# Substitutions in a minibinder for a bacterial glucosyltransferase

How can a small helical protein cover a surface where hydrophobic side chains lie among charged groups and exposed backbone? That is the problem at this site on 1,2-diacylglycerol 3-glucosyltransferase from Piscirickettsia. All structures here are computed, and every verdict on binding comes from a prediction, not a measurement.

Target sequence: MLNKAILYYLQQDQFVGEFAESSNTAKVYLGRPEADCFVLSLQHDSKHVTAIRFLAQGSPVLIASCAYVSEQLHEGALELLNTLGSKQLVAYFSLDNKDISKAVLVENALKQLYRQLAL

Starting 84-residue binder: DEKKKTPLQIYLRSVFSLVASVKNEGQKEFIEIIVGKLRFILKKFPKPEDRKEMREGVKRQDKKKGLSKAQRKLHQRLLAEVNK

Predicted complex (target, then binder):
């Protein structure tokens, strides 16, 4: 059964989308097209994620997780890409064991974005 | 192989994947969220060619085998939305 936190983030459309490629944009695509998959793209300056967008398909948990991390990262410090991850998602959404892999997939995307920017 | 999916195709697949998670008609809040997501797509892609693609996509999903009664009813509702 979908809990209220998942339903709340499922209906949030404000971060749904994708940015065109530019010099201050970072983007990552993870997952498999026949299952859970998504793209996260963000714009940034030297210190902050100035805007973020996601396009995701798959389970409600995956989509809600993408919306949640987008809200947390929006206008937040770039360092959040390294510290926000599956532990926060599991706790916030009360995920059971079958859904942890979805949270890990989202965490991997954030780590990839962080690596792109820290270089 | 989906490396050439358009943004519209990704949005539609997101809606269809959520329909696949509907277990029964009693999930009213979840069902209304799914309908709301389709309405968001309709507003975001107003061009006639995009509307045609949306109609064809919803019609294709409605013909899939193995849909539960709740899922079929929701697909019929989505079809009505794209035909407005």
């Amino acid at each position: 059964m979908l809990n209220k936190a998942i339903l709340y983030y499922l209906q949030q459309d404000q971060f749904v989308g994708e940015f065109a490629e530019s010099s201050n944009t970072a983007k990552v695509y993870l997952g498999r097209p026949e299952a859970d998959c998504f793209v996260l793209s963000l714009q940034h300056d030297s210190k902050h994620v100035t805007a973020i967008r996601f396009l995701a398909q798959g389970s409600p948990v995956l989509i809600a997780s993408c919306a949640y991390v987008s809200e947390q990262l929006h206008e937040g410090a770039l360092e959040l890409l390294n510290t926000l991850g599956s532990k926060q998602l599991v706790a916030y959404f009360s995920l059971d064991n079958k859904d942890i892999s979805k949270a890990v997939l989202v965490e991997n995307a954030l780590k990839q974005l962080y690596r792109q920017l820290a270089l | 192989d989906e490396k050439k999916k358009t943004p519209l195709q990704i949005y539609l697949r997101s809606v269809f994947s959520l329909v696949a998670s509907v277990k029964n008609e009693g999930q009213k809040e979840f069902i209304e969220i799914i309908v709301g997501k389709l309405r968001f797509i309709l507003k975001k892609f107003p061009k006639p060619e995009d509307r045609k693609e949306m109609r064809e996509g919803v019609k294709r999903q409605d013909k899939k085998k193995g849909l539960s009664k709740a899922q079929r009813k929701l697909h019929q509702r989505l079809l009505a939305e794209v035909n407005k």

Each step is compared with the best design so far, and substitutions are carried forward only where stated. Substituted residues belong to the binder, and the residues they touch belong to the target.

## Phenylalanine 30 to methionine

Phe30, in binder helix 2, rests against the target's Leu2, Leu7, Leu10 and Pro60. How does methionine compare?

The modelled interaction gets weaker. Met30 keeps these partners except Leu7, though that difference alone may not explain the loss.

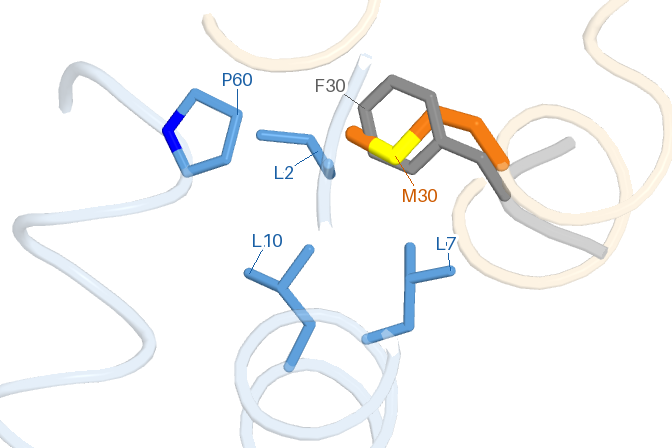
Phenylalanine 30 (old, gray) to methionine (new, orange), with target Leu2, Leu7, Leu10 and Pro60 in blue. Each close-up shows one of several predicted models, with close polar atoms joined by dashes; the text goes by what most predictions agree on, which may be fewer bonds.

## Arginine 13 to methionine

Arg13, in helix 1, hydrogen-bonds to target Gln57. What does methionine do here?

Predicted binding hardly changes. Met13 lies against Gln57 while binder Lys5 gains a hydrogen bond to it, perhaps compensating.

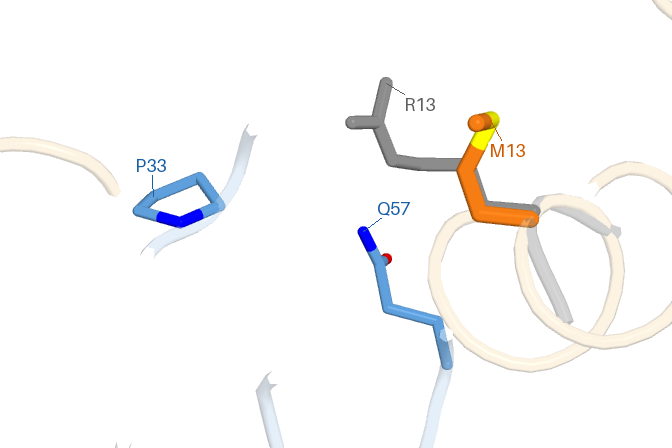
Arginine 13 to methionine, beside target Pro33 and Gln57.

## Glutamate 2 to tyrosine, leucine 18 to tyrosine, phenylalanine 30 to tryptophan, lysine 37 to leucine

Glu2 has no steady partner, Leu18 touches target Pro60 and Ile63, Phe30 covers the leucine patch, and Lys37 engages Leu10 and Asp13. What if all four change?

The predicted loss is large, and the binder cannot be placed reliably. Crowding or lost polar bonds could contribute, but no substitution can be singled out.

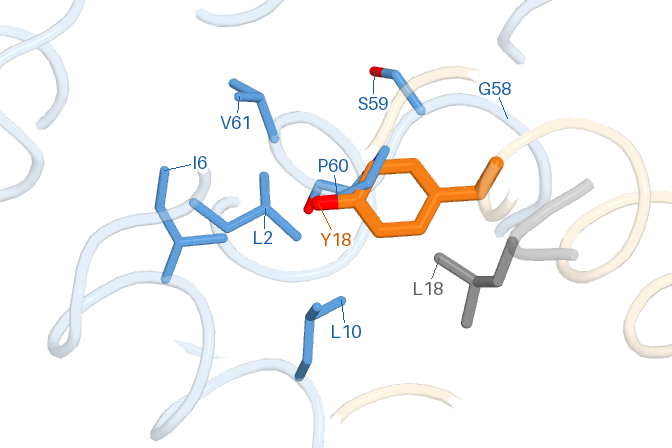
Leucine 18 to tyrosine, overlaid on the earlier pose, near target Leu10 and Pro60.

## Isoleucine 33 to glutamine

Ile33, in helix 2, meets Leu7, Leu10 and Gln11 on a target helix. How does glutamine fare?

It is predicted to destabilize the complex greatly, and no dependable binding arrangement emerges. A polar amide probably suits those leucines poorly.

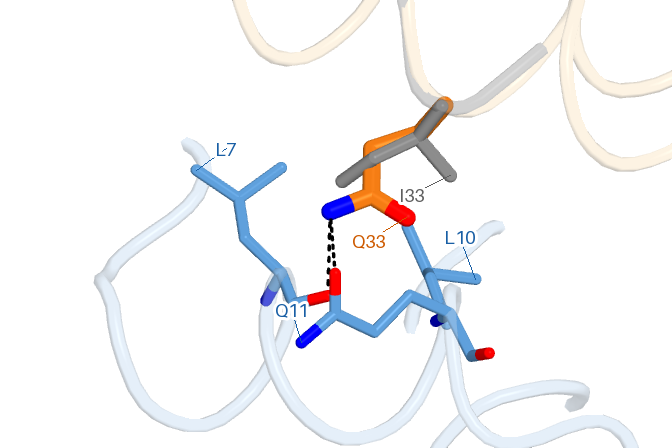
Isoleucine 33 to glutamine, with target Leu7, Leu10 and Gln11.

## Glutamate 2 to methionine

Glu2, in the binder's opening loop, makes no lasting contact. What does methionine change?

The predicted effect is positive, and the substitution is kept. Met2 reaches target Tyr29, Cys37 and Phe38, while binder Lys3 also meets Tyr29. A flexible nonpolar chain likely suits these strand residues better than a carboxylate.

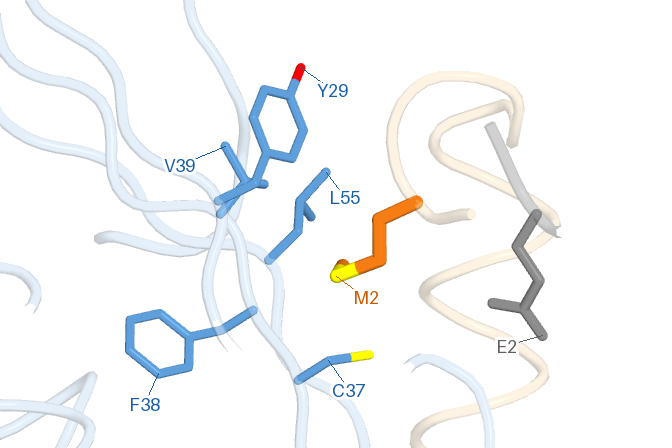
Glutamate 2 to methionine, with the old binder overlaid on the new pose, near target Tyr29, Cys37 and Phe38.

## Serine 17 to arginine

Ser17, in helix 1, touches target Gly58 and hydrogen-bonds to its backbone. What happens with arginine?

The predicted effect is neutral. Arg17 bonds instead to the backbone of Pro33 and Ala35 and touches Glu34 and Gly58, apparently an even trade.

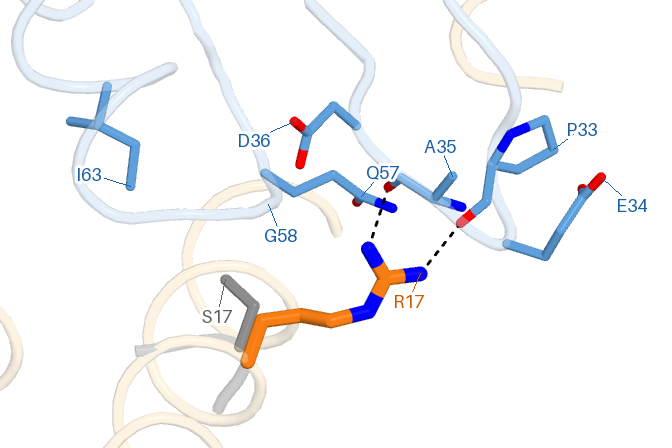
Serine 17 to arginine, near target Pro33, Glu34, Ala35 and Gly58.

## Isoleucine 33 to asparagine

What if asparagine takes the place of Ile33 against target Leu7, Leu10 and Gln11?

The modelled interaction gets far weaker. The binder shifts, leaving Asn33 without a steady partner. As with glutamine, the likely cause is lost hydrophobic fit.

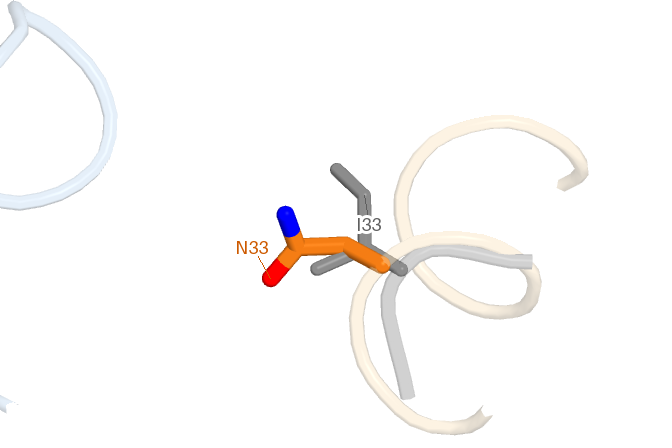
Isoleucine 33 to asparagine, with the old binder overlaid on the new pose and no target residue close enough to draw.

## Aspartate 1 to leucine, serine 17 to asparagine, lysine 37 to valine, phenylalanine 40 to aspartate

Asp1 grazes target Pro33, Ser17 bonds to Gly58, Lys37 engages Leu10 and Asp13, and Phe40 leans on Asp13. How does this combination fare?

The predicted effect is strongly negative, and the binder's placement becomes uncertain. Removing a positive charge and adding a negative one near Asp13 may contribute, though neither change is isolated.

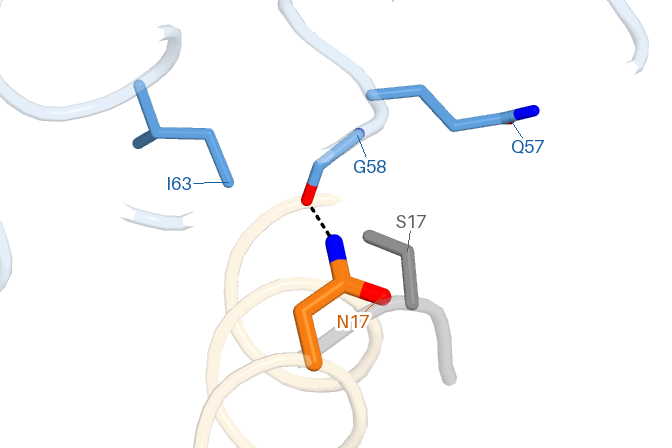
Serine 17 to asparagine, near target Gln57, Gly58 and Ile63.

## Isoleucine 10 to tryptophan

Ile10, in helix 1, touches target Leu55. What does tryptophan do there?

It is predicted to stabilize the complex and is carried forward. Trp10 spans Cys37, Phe38, Val39, Leu55 and Ala56, so its broad ring probably buries more of the strands. Binder Met2 trades Phe38 for Leu30 and Pro33, and binder Lys5 bonds to Gln57.

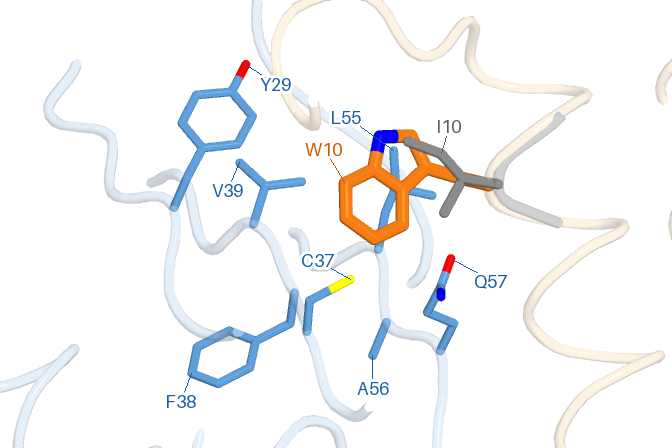
Isoleucine 10 to tryptophan, with target Cys37, Phe38, Val39, Leu55 and Ala56.

## Lysine 5 to glutamine, serine 17 to asparagine, phenylalanine 30 to leucine, isoleucine 33 to tryptophan

Lys5 and Ser17 bond to target Gln57 and Gly58 respectively, while Phe30 and Ile33 share the leucine patch. What follows from replacing them?

A large predicted loss results. Gln5 keeps its hydrogen bond, but binder Asn17 and Lys37 lack theirs, and neither Leu30 nor Trp33 reaches Leu7. Tryptophan may be too bulky here, although its effect cannot be separated.

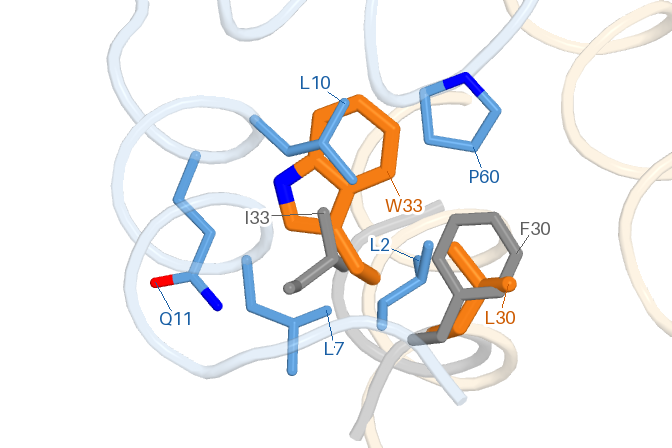
Phenylalanine 30 to leucine and isoleucine 33 to tryptophan, near target Leu2, Leu7, Leu10 and Gln11.

## Phenylalanine 40 to asparagine

Phe40, in helix 2, lies against target Asp13. How does asparagine compare?

The modelled interaction holds steady. Asn40 hydrogen-bonds to Asp13, plausibly replacing what the ring supplies.

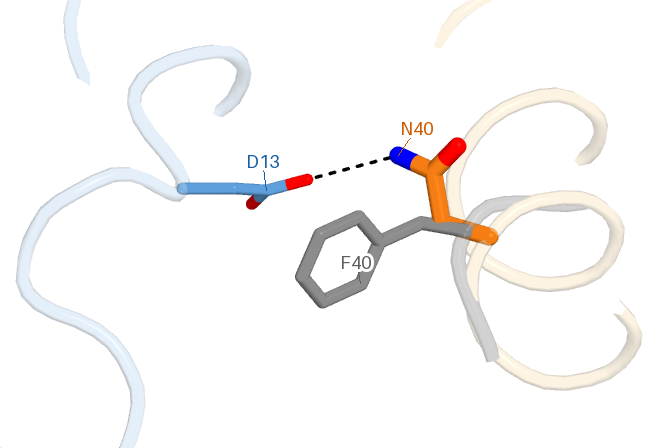
Phenylalanine 40 to asparagine, beside target Asp13.

## Aspartate 1 to methionine, arginine 13 to tyrosine, phenylalanine 30 to asparagine, phenylalanine 40 to proline

The old residues touch, in order, target Pro33 (faintly), Gln57, the leucine patch and Asp13. What do their replacements do?

Together they are predicted to destabilize the complex severely. Tyr13 still meets Gln57, but Asn30 and Pro40 only brush the target, and the binder's opening loop loses contacts. An amide among leucines and a proline within a helix are both suspects.

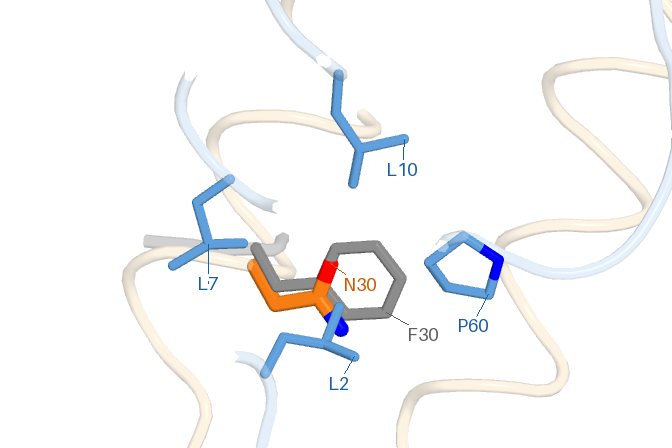
Phenylalanine 30 to asparagine, with target Leu2, Leu7, Leu10 and Pro60.

## Tyrosine 11 to isoleucine

Tyr11, in helix 1, contacts target Val16 and Leu55. What changes with isoleucine?

There is no clear predicted gain or loss. Ile11 keeps both partners, suggesting that nonpolar contact suffices without a ring.

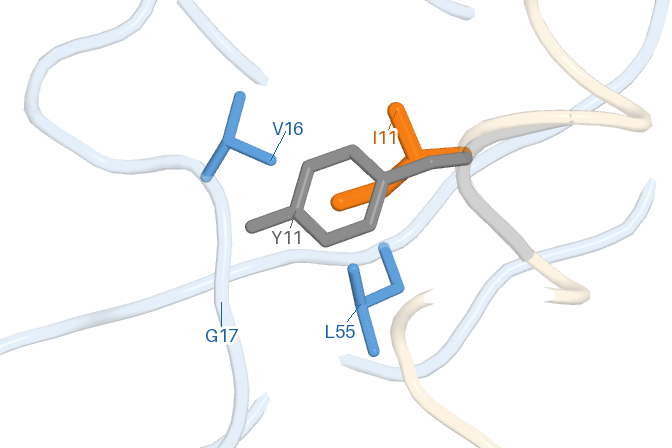
Tyrosine 11 to isoleucine, near target Val16 and Leu55.

## Arginine 13 to lysine

Arg13 now rests against target Gln57. How does lysine fare?

Predicted binding stays about level. Lys13 keeps that contact and adds a salt bridge with Glu34, perhaps worth little because water competes for both charges.

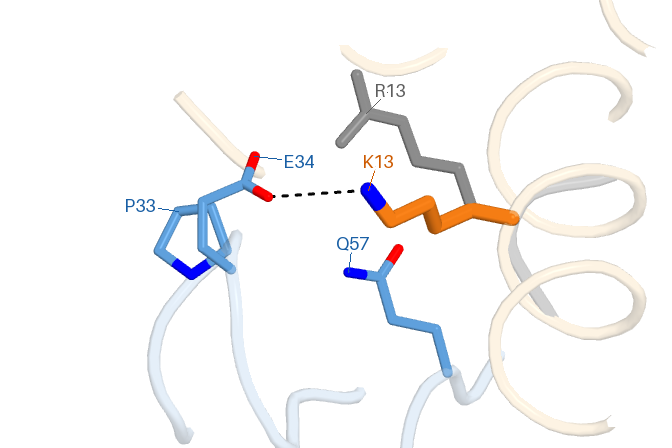
Arginine 13 to lysine, with target Pro33, Glu34 and Gln57.

## Lysine 37 to aspartate

Lys37, in helix 2, lies along target Leu10, hydrogen-bonds to its backbone and forms a salt bridge with Asp13. What does aspartate do?

The modelled interaction gets much weaker. The binder sits differently, with Asp37 against Pro60. The short acidic chain probably cannot reproduce the Leu10 contacts and repels Asp13.

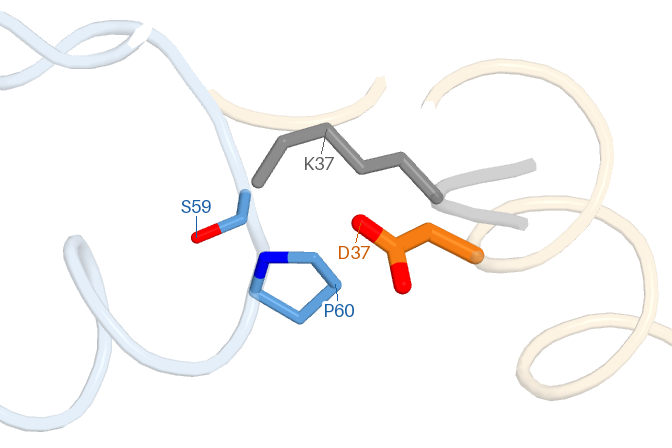
Lysine 37 to aspartate, with the old binder overlaid on the new pose, near target Ser59 and Pro60.

## Lysine 5 to tryptophan, tyrosine 11 to methionine, phenylalanine 30 to tyrosine, glutamine 61 to glutamate

Lys5 bonds to target Gln57, Tyr11 touches Val16 and Leu55, Phe30 covers the leucine patch, and Gln61, in helix 3, has no steady partner. What if all four change?

The result is a predicted gain, and all four are kept. Trp5 lies against Pro33, Cys37 and Gln57, Met11 and Tyr30 retain their predecessors' partners, and Glu61 finds none. Binder Trp10 adds Tyr29 and Phe40 adds Val16, while Met2 releases Leu30 and Pro33. Extra burial by Trp5 is a plausible reason, but is not tested alone.

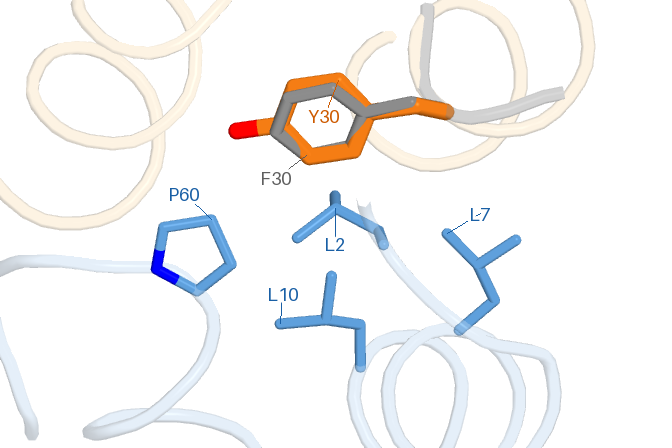
Phenylalanine 30 to tyrosine, with target Leu2, Leu7, Leu10 and Pro60.

## Tyrosine 30 to leucine

Tyr30 touches target Leu2, Leu7, Leu10 and Pro60. How does leucine compare?

The predicted effect is negligible. Leu30 reaches only Leu2, but binder Leu18 picks up Leu10, possibly compensating. The contacts do not explain why leucine is tolerated here while methionine, in the starting design, is not.

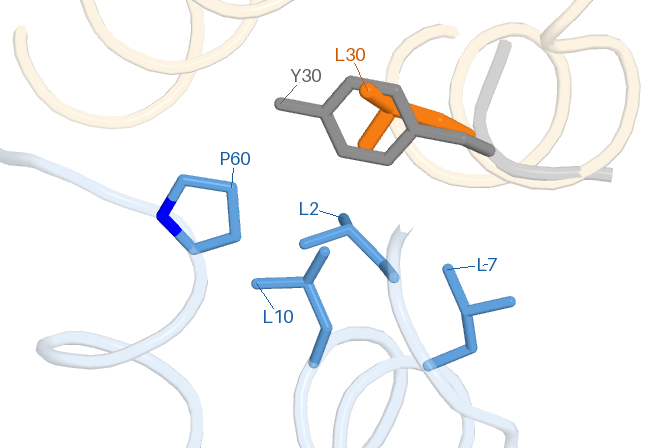
Tyrosine 30 to leucine, with target Leu2, Leu7, Leu10 and Pro60.

## Phenylalanine 40 to lysine

Phe40 now touches target Asp13 and Val16. What happens with lysine?

The modelled interaction is about as strong as before. Lys40 leaves Val16 and forms a salt bridge with Asp13 as binder Lys37 loses its own, so the charge pairing seems merely to move.

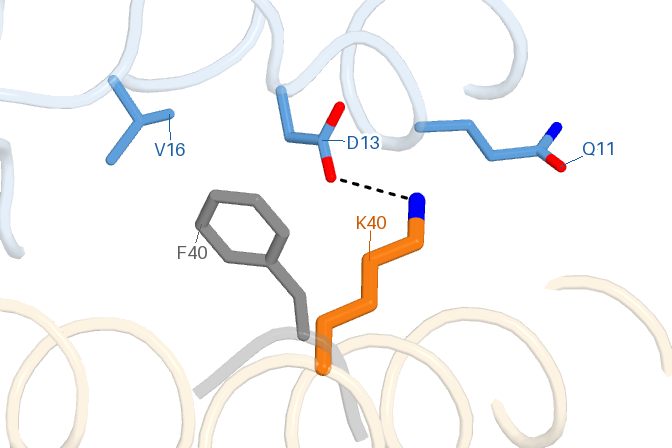
Phenylalanine 40 to lysine, near target Gln11, Asp13 and Val16.

## What this target wants from a binder

The best design overall carries glutamate 2 to methionine, lysine 5 to tryptophan, isoleucine 10 to tryptophan, tyrosine 11 to methionine, phenylalanine 30 to tyrosine and glutamine 61 to glutamate. It is modelled with confidence, and its predicted gain over the start is large.

Final sequence: DMKKWTPLQWMLRSVFSLVASVKNEGQKEYIEIIVGKLRFILKKFPKPEDRKEMREGVKREDKKKGLSKAQRKLHQRLLAEVNK

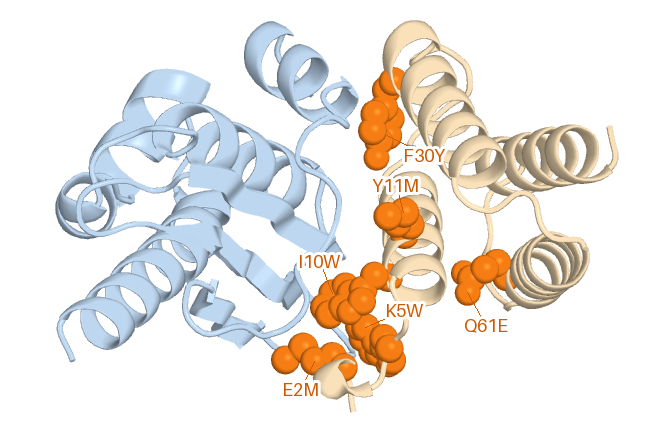
The final complex, with the target pale blue, the binder pale orange and side chains that differ from the start as orange spheres.

The predictions favor large hydrophobic side chains over the target's strands around Tyr29, Cys37 and Leu55: methionine at binder position 2, tryptophan at 10 and possibly tryptophan at 5. Against the target's leucine patch and Pro60, they favor keeping binder Ile33 and Leu18, with phenylalanine, tyrosine or, in the final setting, leucine at 30. They also favor binder Lys37 beside target Leu10 and Asp13.

Binder positions 11, 13, 17 and 40 tolerate the single substitutions tried, and new polar contacts there bring no clear predicted gain. The changes to avoid are amides at 33, an acid at 37 and, less severely, methionine at 30.